# Mutational analysis of a minibinder against an Enterobacterales glycosyltransferase

The target is a glycosyltransferase from Enterobacterales, and the sequence used here may cover only one domain of it.

Target sequence: MRIVYFVNAAWYFELHWLDRSEAAISKGYEVHLVSNFADSAIQNGLEQKGIKCWNIELNRFSKNLFKNILIFTAFRKICKKINPDLIHLITIKPILFGGLYARLAGIPFVVSFVGLGRLFVSKRGWPNKLIFNSVLSIYNFLLSAKSPAQVIFEHNADCAELSKHIKFDKKNIHIIEGAGVDRFRFSYQPEPFNNNFSVLFASRLLWSKGLGEVVEAIDKLKKNEVNTILYVAGILDEKDPDRIELAQIQEWERQGKIVWLGRRNDIQDLIRNSHIVILPTKYSEGVPRIIIEACAMGRSCIVGNVPGCKAIIKDNFNGCVLKTHNASEIAEKIEYLRDNIEIRKKFGLRSAEIVKERFSKEIVIEKTLYVYNKMLNTTKR

The binder is a helical miniprotein of 67 residues.

Starting binder sequence: MLLFYFIAQFLAMKKNFKNGKDEELEKEFEKIERKFKKEVKKTGDEEIEEASEELMELIYEYVKEEL

Backbone model:
Amino acid sequence: MRIVYFVNAAWYFELHWLDRSEAAISKGYEVHLVSNFADSAIQNGLEQKGIKCWNIELNRFSKNLFKNILIFTAFRKICKKINPDLIHLITIKPILFGGLYARLAGIPFVVSFVGLGRLFVSKRGWPNKLIFNSVLSIYNFLLSAKSPAQVIFEHNADCAELSKHIKFDKKNIHIIEGAGVDRFRFSYQPEPFNNNFSVLFASRLLWSKGLGEVVEAIDKLKKNEVNTILYVAGILDEKDPDRIELAQIQEWERQGKIVWLGRRNDIQDLIRNSHIVILPTKYSEGVPRIIIEACAMGRSCIVGNVPGCKAIIKDNFNGCVLKTHNASEIAEKIEYLRDNIEIRKKFGLRSAEIVKERFSKEIVIEKTLYVYNKMLNTTKR
Amino acid sequence: MLLFYFIAQFLAMKKNFKNGKDEELEKEFEKIERKFKKEVKKTGDEEIEEASEELMELIYEYVKEEL
Repeated sequence: MRIVYFVNAAWYFELHWLDRSEAAISKGYEVHLVSNFADSAIQNGLEQKGIKCWNIELNRFSKNLFKNILIFTAFRKICKKINPDLIHLITIKPILFGGLYARLAGIPFVVSFVGLGRLFVSKRGWPNKLIFNSVLSIYNFLLSAKSPAQVIFEHNADCAELSKHIKFDKKNIHIIEGAGVDRFRFSYQPEPFNNNFSVLFASRLLWSKGLGEVVEAIDKLKKNEVNTILYVAGILDEKDPDRIELAQIQEWERQGKIVWLGRRNDIQDLIRNSHIVILPTKYSEGVPRIIIEACAMGRSCIVGNVPGCKAIIKDNFNGCVLKTHNASEIAEKIEYLRDNIEIRKKFGLRSAEIVKERFSKEIVIEKTLYVYNKMLNTTKR
Repeated sequence: MLLFYFIAQFLAMKKNFKNGKDEELEKEFEKIERKFKKEVKKTGDEEIEEASEELMELIYEYVKEEL
């Protein structure tokens, strides 16, 4: 049984799809990857794991729309050499061009949306309306109820948005919420035994992630004789206009408002040494990895009121979902979790169970292999 | 995105073939195909021309088949 993965970038496959593809190998699939291999080290590493790699230079087809047809013929040529039993298409260009081939050639295929692309986030003008309608017509050909193709979304929001335009057969829709978490690396741990209440913020350091409001909240709590320490870890993104400057981080540290940990590779240890994890983000495209990891380790989380956070945190069930995101509300929620130990522990236990059921690598792999079996059984060889 | 427009037009014709208007639909298919080939020739790229012929063969088989 031969499966072909088609994805824009090999690094994306390695980061998000390697574990699932290795599970397919262990189930007897011969695994092929079609992608853009800018880095021979990634290709060599994947081939050492038993994945057969095929290069398409997707970057050269960027703005010339008729040159994009070469993606179709390049993919067709590779597929004729492989003779796949199943094709899995990930990201927009592979879905459009690889899906066209798979659908027209009668080859079983699965698609994964990891975002709907610029056309769904841009305000539409007349030229964009024609492009939008054309892409929707192609998606309808590939994925409507008349097609047996199985469709994977990472969360309900993308499914709901695309469903406004495409009449899916609900039996063909699957929600698989990311690549999953390694429960052995992020295993349940008791909370630390120390005199201070430890709060962890770990993210890219962008103002929209809400760190400023957390710092203000901690400052309010210290004035009330609450011994609460805010630990901050993350990556300074020098190119993002929403970035928090290093000078600001250093000033907060000088003022005693935070403990700055810098960039870390040991996030599991940081979570282990924390009582709660906080991410009052104002937007997210997916479920934040830090929240999944914290939940896996049994930590109670305070999160922003965004779909990605609410996919895993249900307010007053396994954590706290902010409403206003201001410093007073954040301080209130930190104080609530600090002072209500049994509630905090219960939230942590429920969070760990949610991860075991929905967000573990084991469950993500099981769901993915189920989709492959369903697609293959629907079409019958 | 002109490519996707032509692809969408060709794929929409399958519904009309099923309704038994073959002569009119053959004319409409040929009309759209001429416009598509004209745009392909403007590229001046033999590789794009060959790729478009491959795609058109697959689309034509799809449209003509009782699917």

The site is a largely hydrophobic, helical surface formed by three stretches of the target: L65 to R76, L96 to A105, and L130 to F141. In the starting design, binder helix 1 lies against the second and third stretches, helix 2 meets target F66, and helix 3 runs from target F66 toward L104 and F141.

All structures are models, and all effects on binding are predicted from them rather than measured. Each round mutates the current lead, the best design so far, and is compared with it.

## Helix 3 and the loop before it

Round 1 introduces D45W, and the mutant should bind the target less avidly than the current lead. Binder D45 sits in the loop between helices 2 and 3, near target K67, and has no stable contact with the target. The tryptophan variant cannot be placed reliably, so contacts do not explain the result. A large aromatic ring may simply be a poor substitute for a small, charged loop residue.

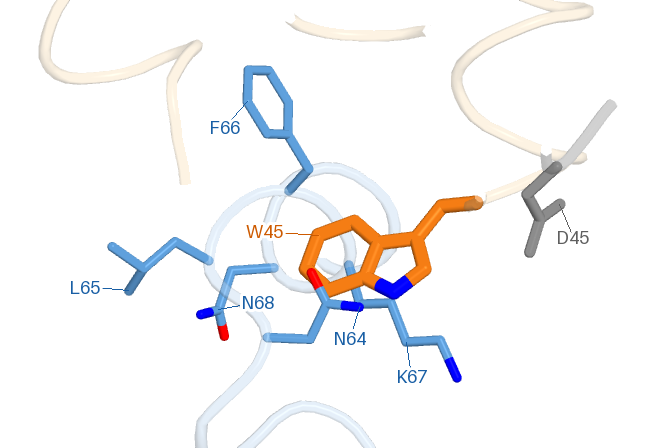
D45W laid onto the earlier design's pose near target F66, K67 and N68, with the old side chain in gray, the new one in orange and target residues in blue. Only one of the repeated predictions is pictured each time, with dashes for its possible hydrogen bonds; the text goes by what most predictions agree on, which may be fewer bonds.

Round 2 combines L11V and L58E, and binding is predicted to drop. In the current lead, binder L11 in helix 1 rests on target F141, while L58 in helix 3 lies against target F72 and L104. The double mutant yields no dependable model of the complex. Valine shortens the reach toward F141, and glutamate would put a charge among nonpolar side chains. Either could be responsible.

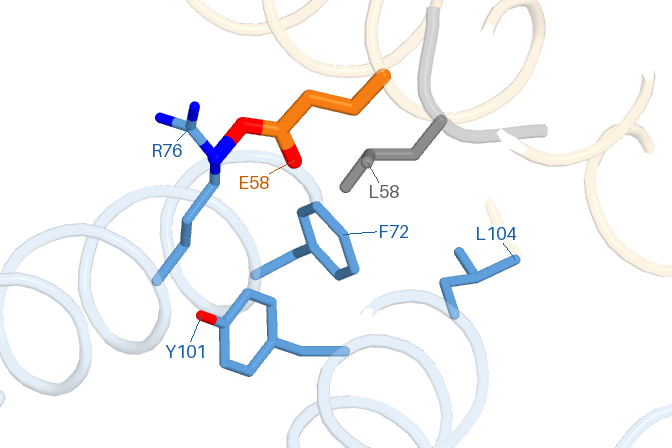
L58E with target F72, R76, Y101 and L104.

Round 3 makes A51G, and the expected consequence is roughly preserved binding. Binder A51, in helix 3, contacts target T73, whereas glycine only grazes I69 and T73. Binder E54 also loses its packing against T73, while L3 picks up target N68. The alanine methyl group appears to contribute little, and the lead is unchanged.

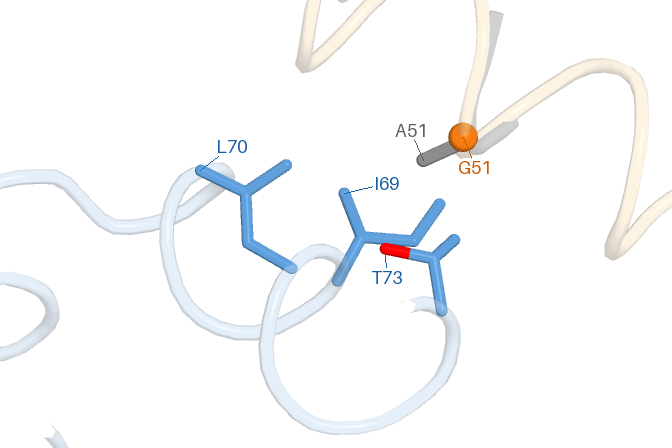
A51G with target I69, L70 and T73.

Round 4 pairs M1S with L55Y, and the predicted outcome is a loss of affinity. Binder M1, at the N-terminus, touches target I131, and L55 in helix 3 sits against target I69 and F72. The variant's position on the target is uncertain. Serine removes a flexible nonpolar side chain, and tyrosine brings a bulky ring and a hydroxyl to a hydrophobic spot, but this round cannot separate their effects.

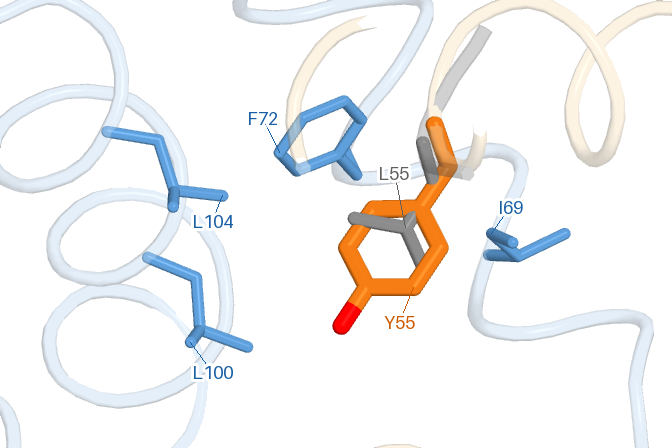
L55Y with target I69, F72, L100 and L104.

## Helices 1 and 3 across the site

For A8I, in round 5, predicted binding is about steady. Binder A8 in helix 1 makes only glancing contact with target S134 and S137. Isoleucine reaches S137 properly, and binder F4 gains S134, but binder L3 loses target F97 and binder E47 loses target L70. The gains and losses may offset each other, and added hydrophobic bulk probably earns little against serines. The mutation is not kept.

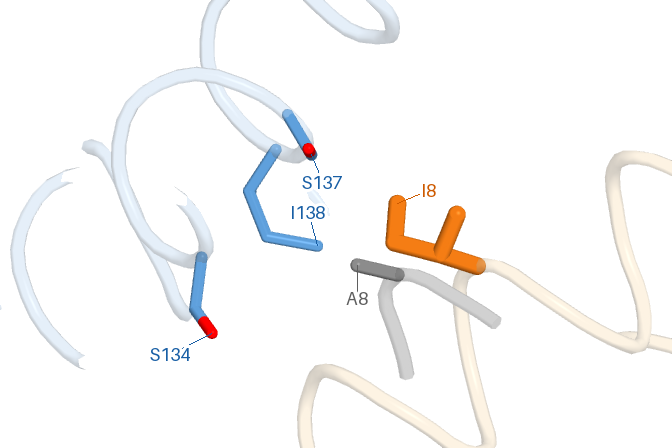
A8I with target S134, S137 and I138.

Round 6 tests A51Y, which should bind the target less avidly than the current lead. The original alanine lies against target T73, and the tyrosine variant gives no reliable bound arrangement. Since glycine is tolerated here, the likely constraint is space: helix 3 seems to pass too close to the target to accommodate a ring.

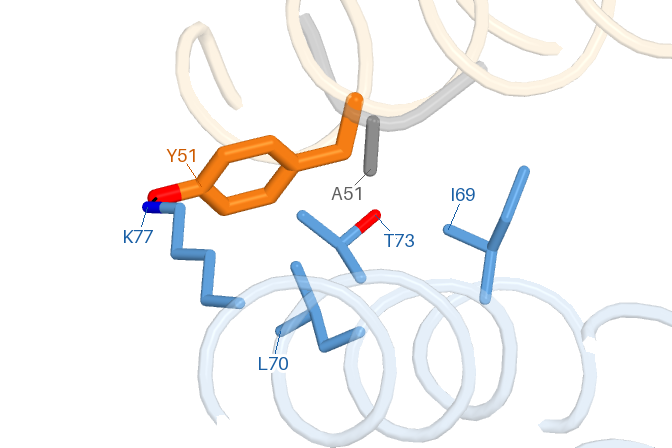
A51Y with target I69, L70, T73 and K77.

Round 7 combines E47D and Y62F, and binding is predicted to stay about level. Near the start of helix 3, binder E47 lies on target L70, which the shorter aspartate scarcely reaches. At the other end, binder F62 keeps the tyrosine's contacts with target L104 and F141 and adds R103. Binder L3, A8 and I59 also gain contacts with target N68, S134 and L104, respectively. The mutations may each be neutral or may cancel, and the pair is not adopted.

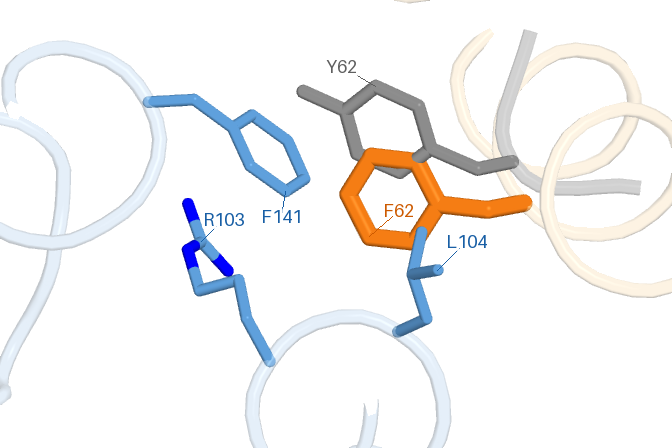
Y62F with target R103, L104 and F141.

Round 8 makes F4R and L11A, both in helix 1, and the expected consequence is weakened binding. Binder F4 occupies a hydrophobic pocket lined by target L96, F97, V135 and I138, and L11 covers target F141. No trustworthy complex emerges for the variant. Arginine would bring a charge into the pocket, and alanine would probably fall short of F141. Both are plausible causes, though neither is tested alone.

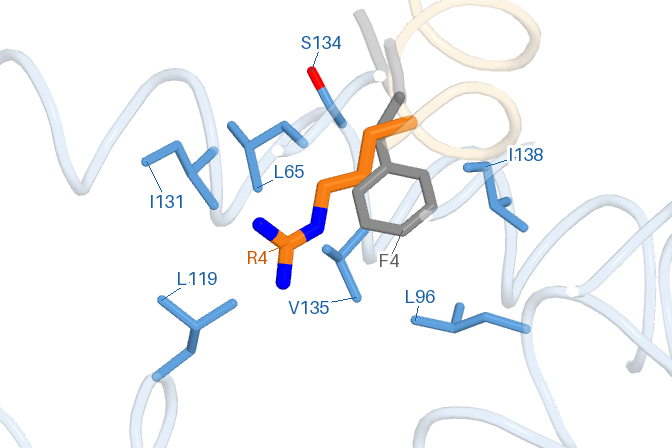
F4R laid onto the earlier design's pose, with target residues including L96, I131, V135 and I138.

## The target-facing side of helix 3

Round 9 introduces L58M, and the predicted outcome is a gain of affinity. Leucine at this binder position contacts target F72 and L104. Methionine retains both and extends to R76, Y101 and A105. Its longer, unbranched side chain probably follows the recess better while remaining nonpolar. Binder A8 also gains target S134, L55 gains L100, and I59 gains L104. The L58M design becomes the current lead.

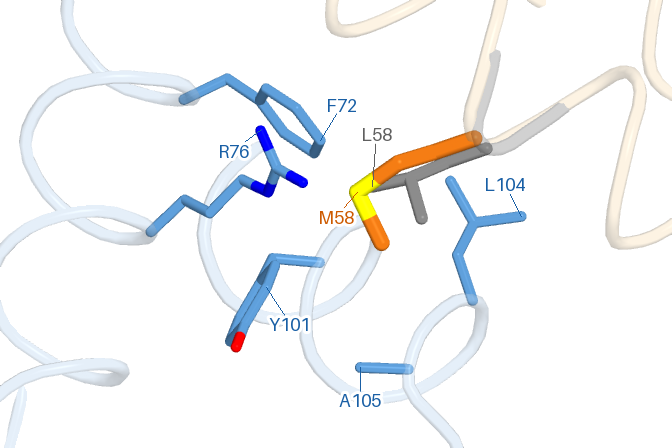
L58M with target F72, R76, Y101, L104 and A105.

For L55G, in round 10, predicted binding is far lower. Binder L55 now bridges target I69, F72 and L100, and without its side chain the binder cannot be positioned with confidence. Glycine would leave a cavity in the middle of the interface and may also destabilize the helix. Unlike round 4, this round isolates position 55 and points to the leucine as an anchor.

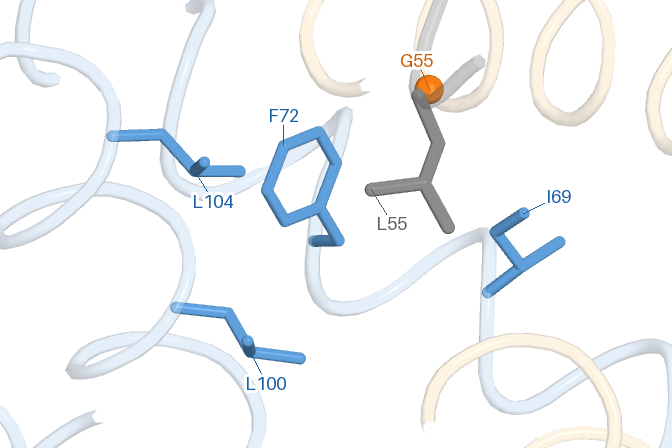
L55G with target I69, F72, L100 and L104.

Round 11 tests E47Q, and the mutant should bind the target about as well as the current lead. Binder E47 contacts target L70, while the similarly sized but neutral glutamine only brushes it. In keeping with round 7, neither the charge nor close contact with L70 seems important at this peripheral position. The lead retains E47.

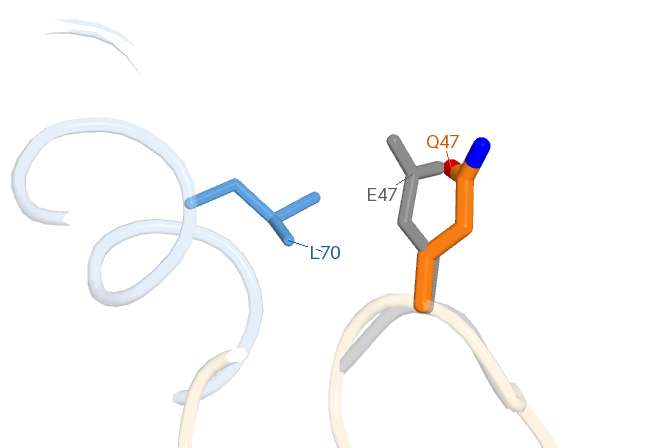
E47Q with target L70.

## The F66 and F141 ends of the interface

Round 12 combines D22K and I48V, and binding is predicted to rise. Binder position 22, in helix 2, has no persistent target contact with either side chain. Binder I48, in helix 3, contacts target F66, K67 and L70, and the smaller valine keeps K67 and L70. Binder D45 now packs against target K67 and forms a salt bridge with it, while binder E47 loses L70 and L55 loses L100.

Valine may let the loop settle closer to K67, but an indirect effect of the charge reversal at position 22 cannot be excluded. Both mutations enter the current lead.

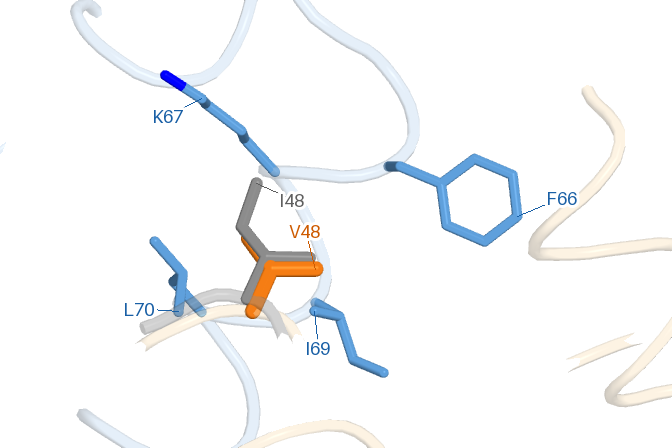
I48V with target F66, K67, I69 and L70.

Round 13 makes A12E and Y62F, and the expected consequence is strengthened binding. Binder A12 in helix 1 has no lasting contact, whereas glutamate hydrogen-bonds to target S137, a natural pairing of carboxylate and hydroxyl. Binder F62 again adds target R103 to its contacts with L104 and F141, and binder L11 gains target I138.

Because Y62F brings no net gain in round 7, the new hydrogen bond is an attractive explanation. However, the background and partner mutation differ, so the credit stays with the pair. Both are carried forward.

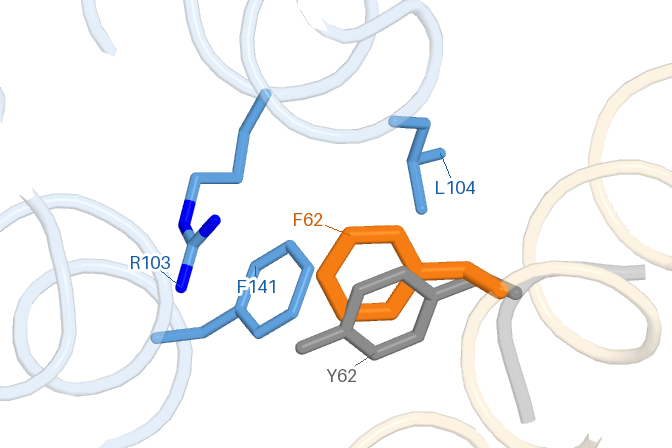
Y62F with target R103, L104 and F141.

Round 14 introduces V48T, and the predicted outcome is a loss of affinity. In the current lead, binder V48 packs against target F66, K67 and L70. Threonine has nearly the same shape but makes only marginal contact with these residues and I69.

The surrounding contacts also shift. Binder T43, A51 and F62 lose target F66, I69 and R103, respectively, while binder F6, F36 and E47 gain F66, I69 and L70. Exchanging a methyl for a hydroxyl probably suits this nonpolar patch poorly, and V48 stays.

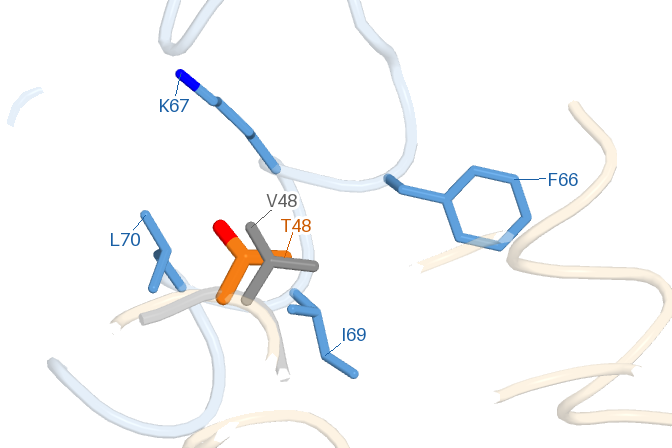
V48T with target F66, K67, I69 and L70.

For M1S with N16Y, in round 15, predicted binding is lower. Binder M1 at this stage spans target L65, N68 and I131, whereas serine reaches only L65. Binder position 16, in helix 1, does not engage the target consistently as either asparagine or tyrosine. The lost methionine contacts are the more visible explanation, and M1S also appears in round 4, but it is never tested alone. Neither mutation is kept.

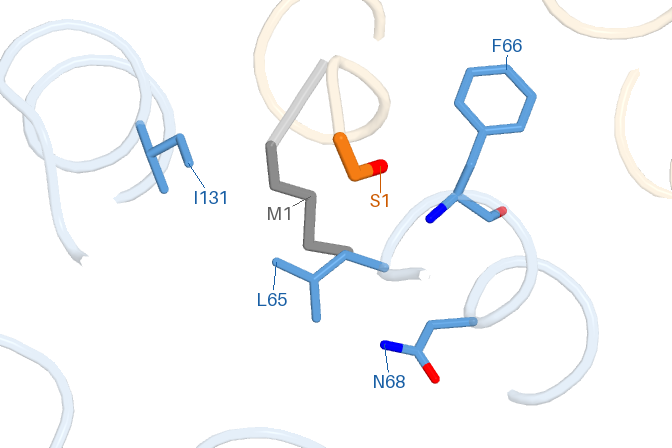
M1S with target L65, F66, N68 and I131.

## The resulting complex

The best design overall is the lead from round 13, carrying A12E, D22K, I48V, L58M and Y62F. It is predicted to bind far better than the starting design, and its interface is modelled with confidence.

Final binder sequence: MLLFYFIAQFLEMKKNFKNGKKEELEKEFEKIERKFKKEVKKTGDEEVEEASEELMEMIYEFVKEEL

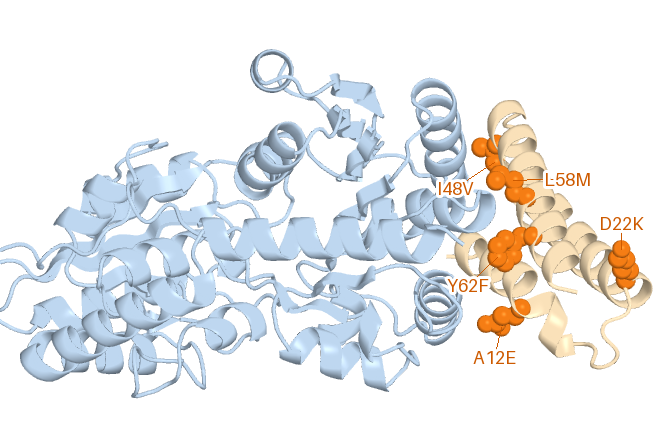
The whole final complex, with the target in pale blue, the binder in pale orange and side chains that differ from the start as orange spheres.

## What the predictions favor

The predictions favor a closely fitted nonpolar face on binder helix 3. The clearest evidence is for leucine at position 55, against target I69 and F72, and methionine at 58, reaching between target F72, Y101, L104 and A105. Position 48 favors a compact hydrophobe such as valine beside target F66 and L70. Position 51 needs to stay small, and an aromatic ring at 62 covers target L104 and F141.

On the other side of the interface, the best design keeps binder F4 in the pocket of target L96, F97 and I138, L11 on target F141, and M1 near target L65 and I131. Support for these comes only from paired mutations. Binder L2, L3, F36, E39, V40 and T43 surround target F66 but are not varied.

Acidic side chains suit the rim, where binder E12, D45 and E54 meet target S137, K67 and R76, respectively. Positions 8 and 47 tolerate the substitutions tried.

The predictions argue against glycine at 55, threonine at 48, and bulky aromatics at 45 or 51. With less certainty, they also disfavor charges at 4 or 58, tyrosine at 55, and shorter side chains at 1 or 11.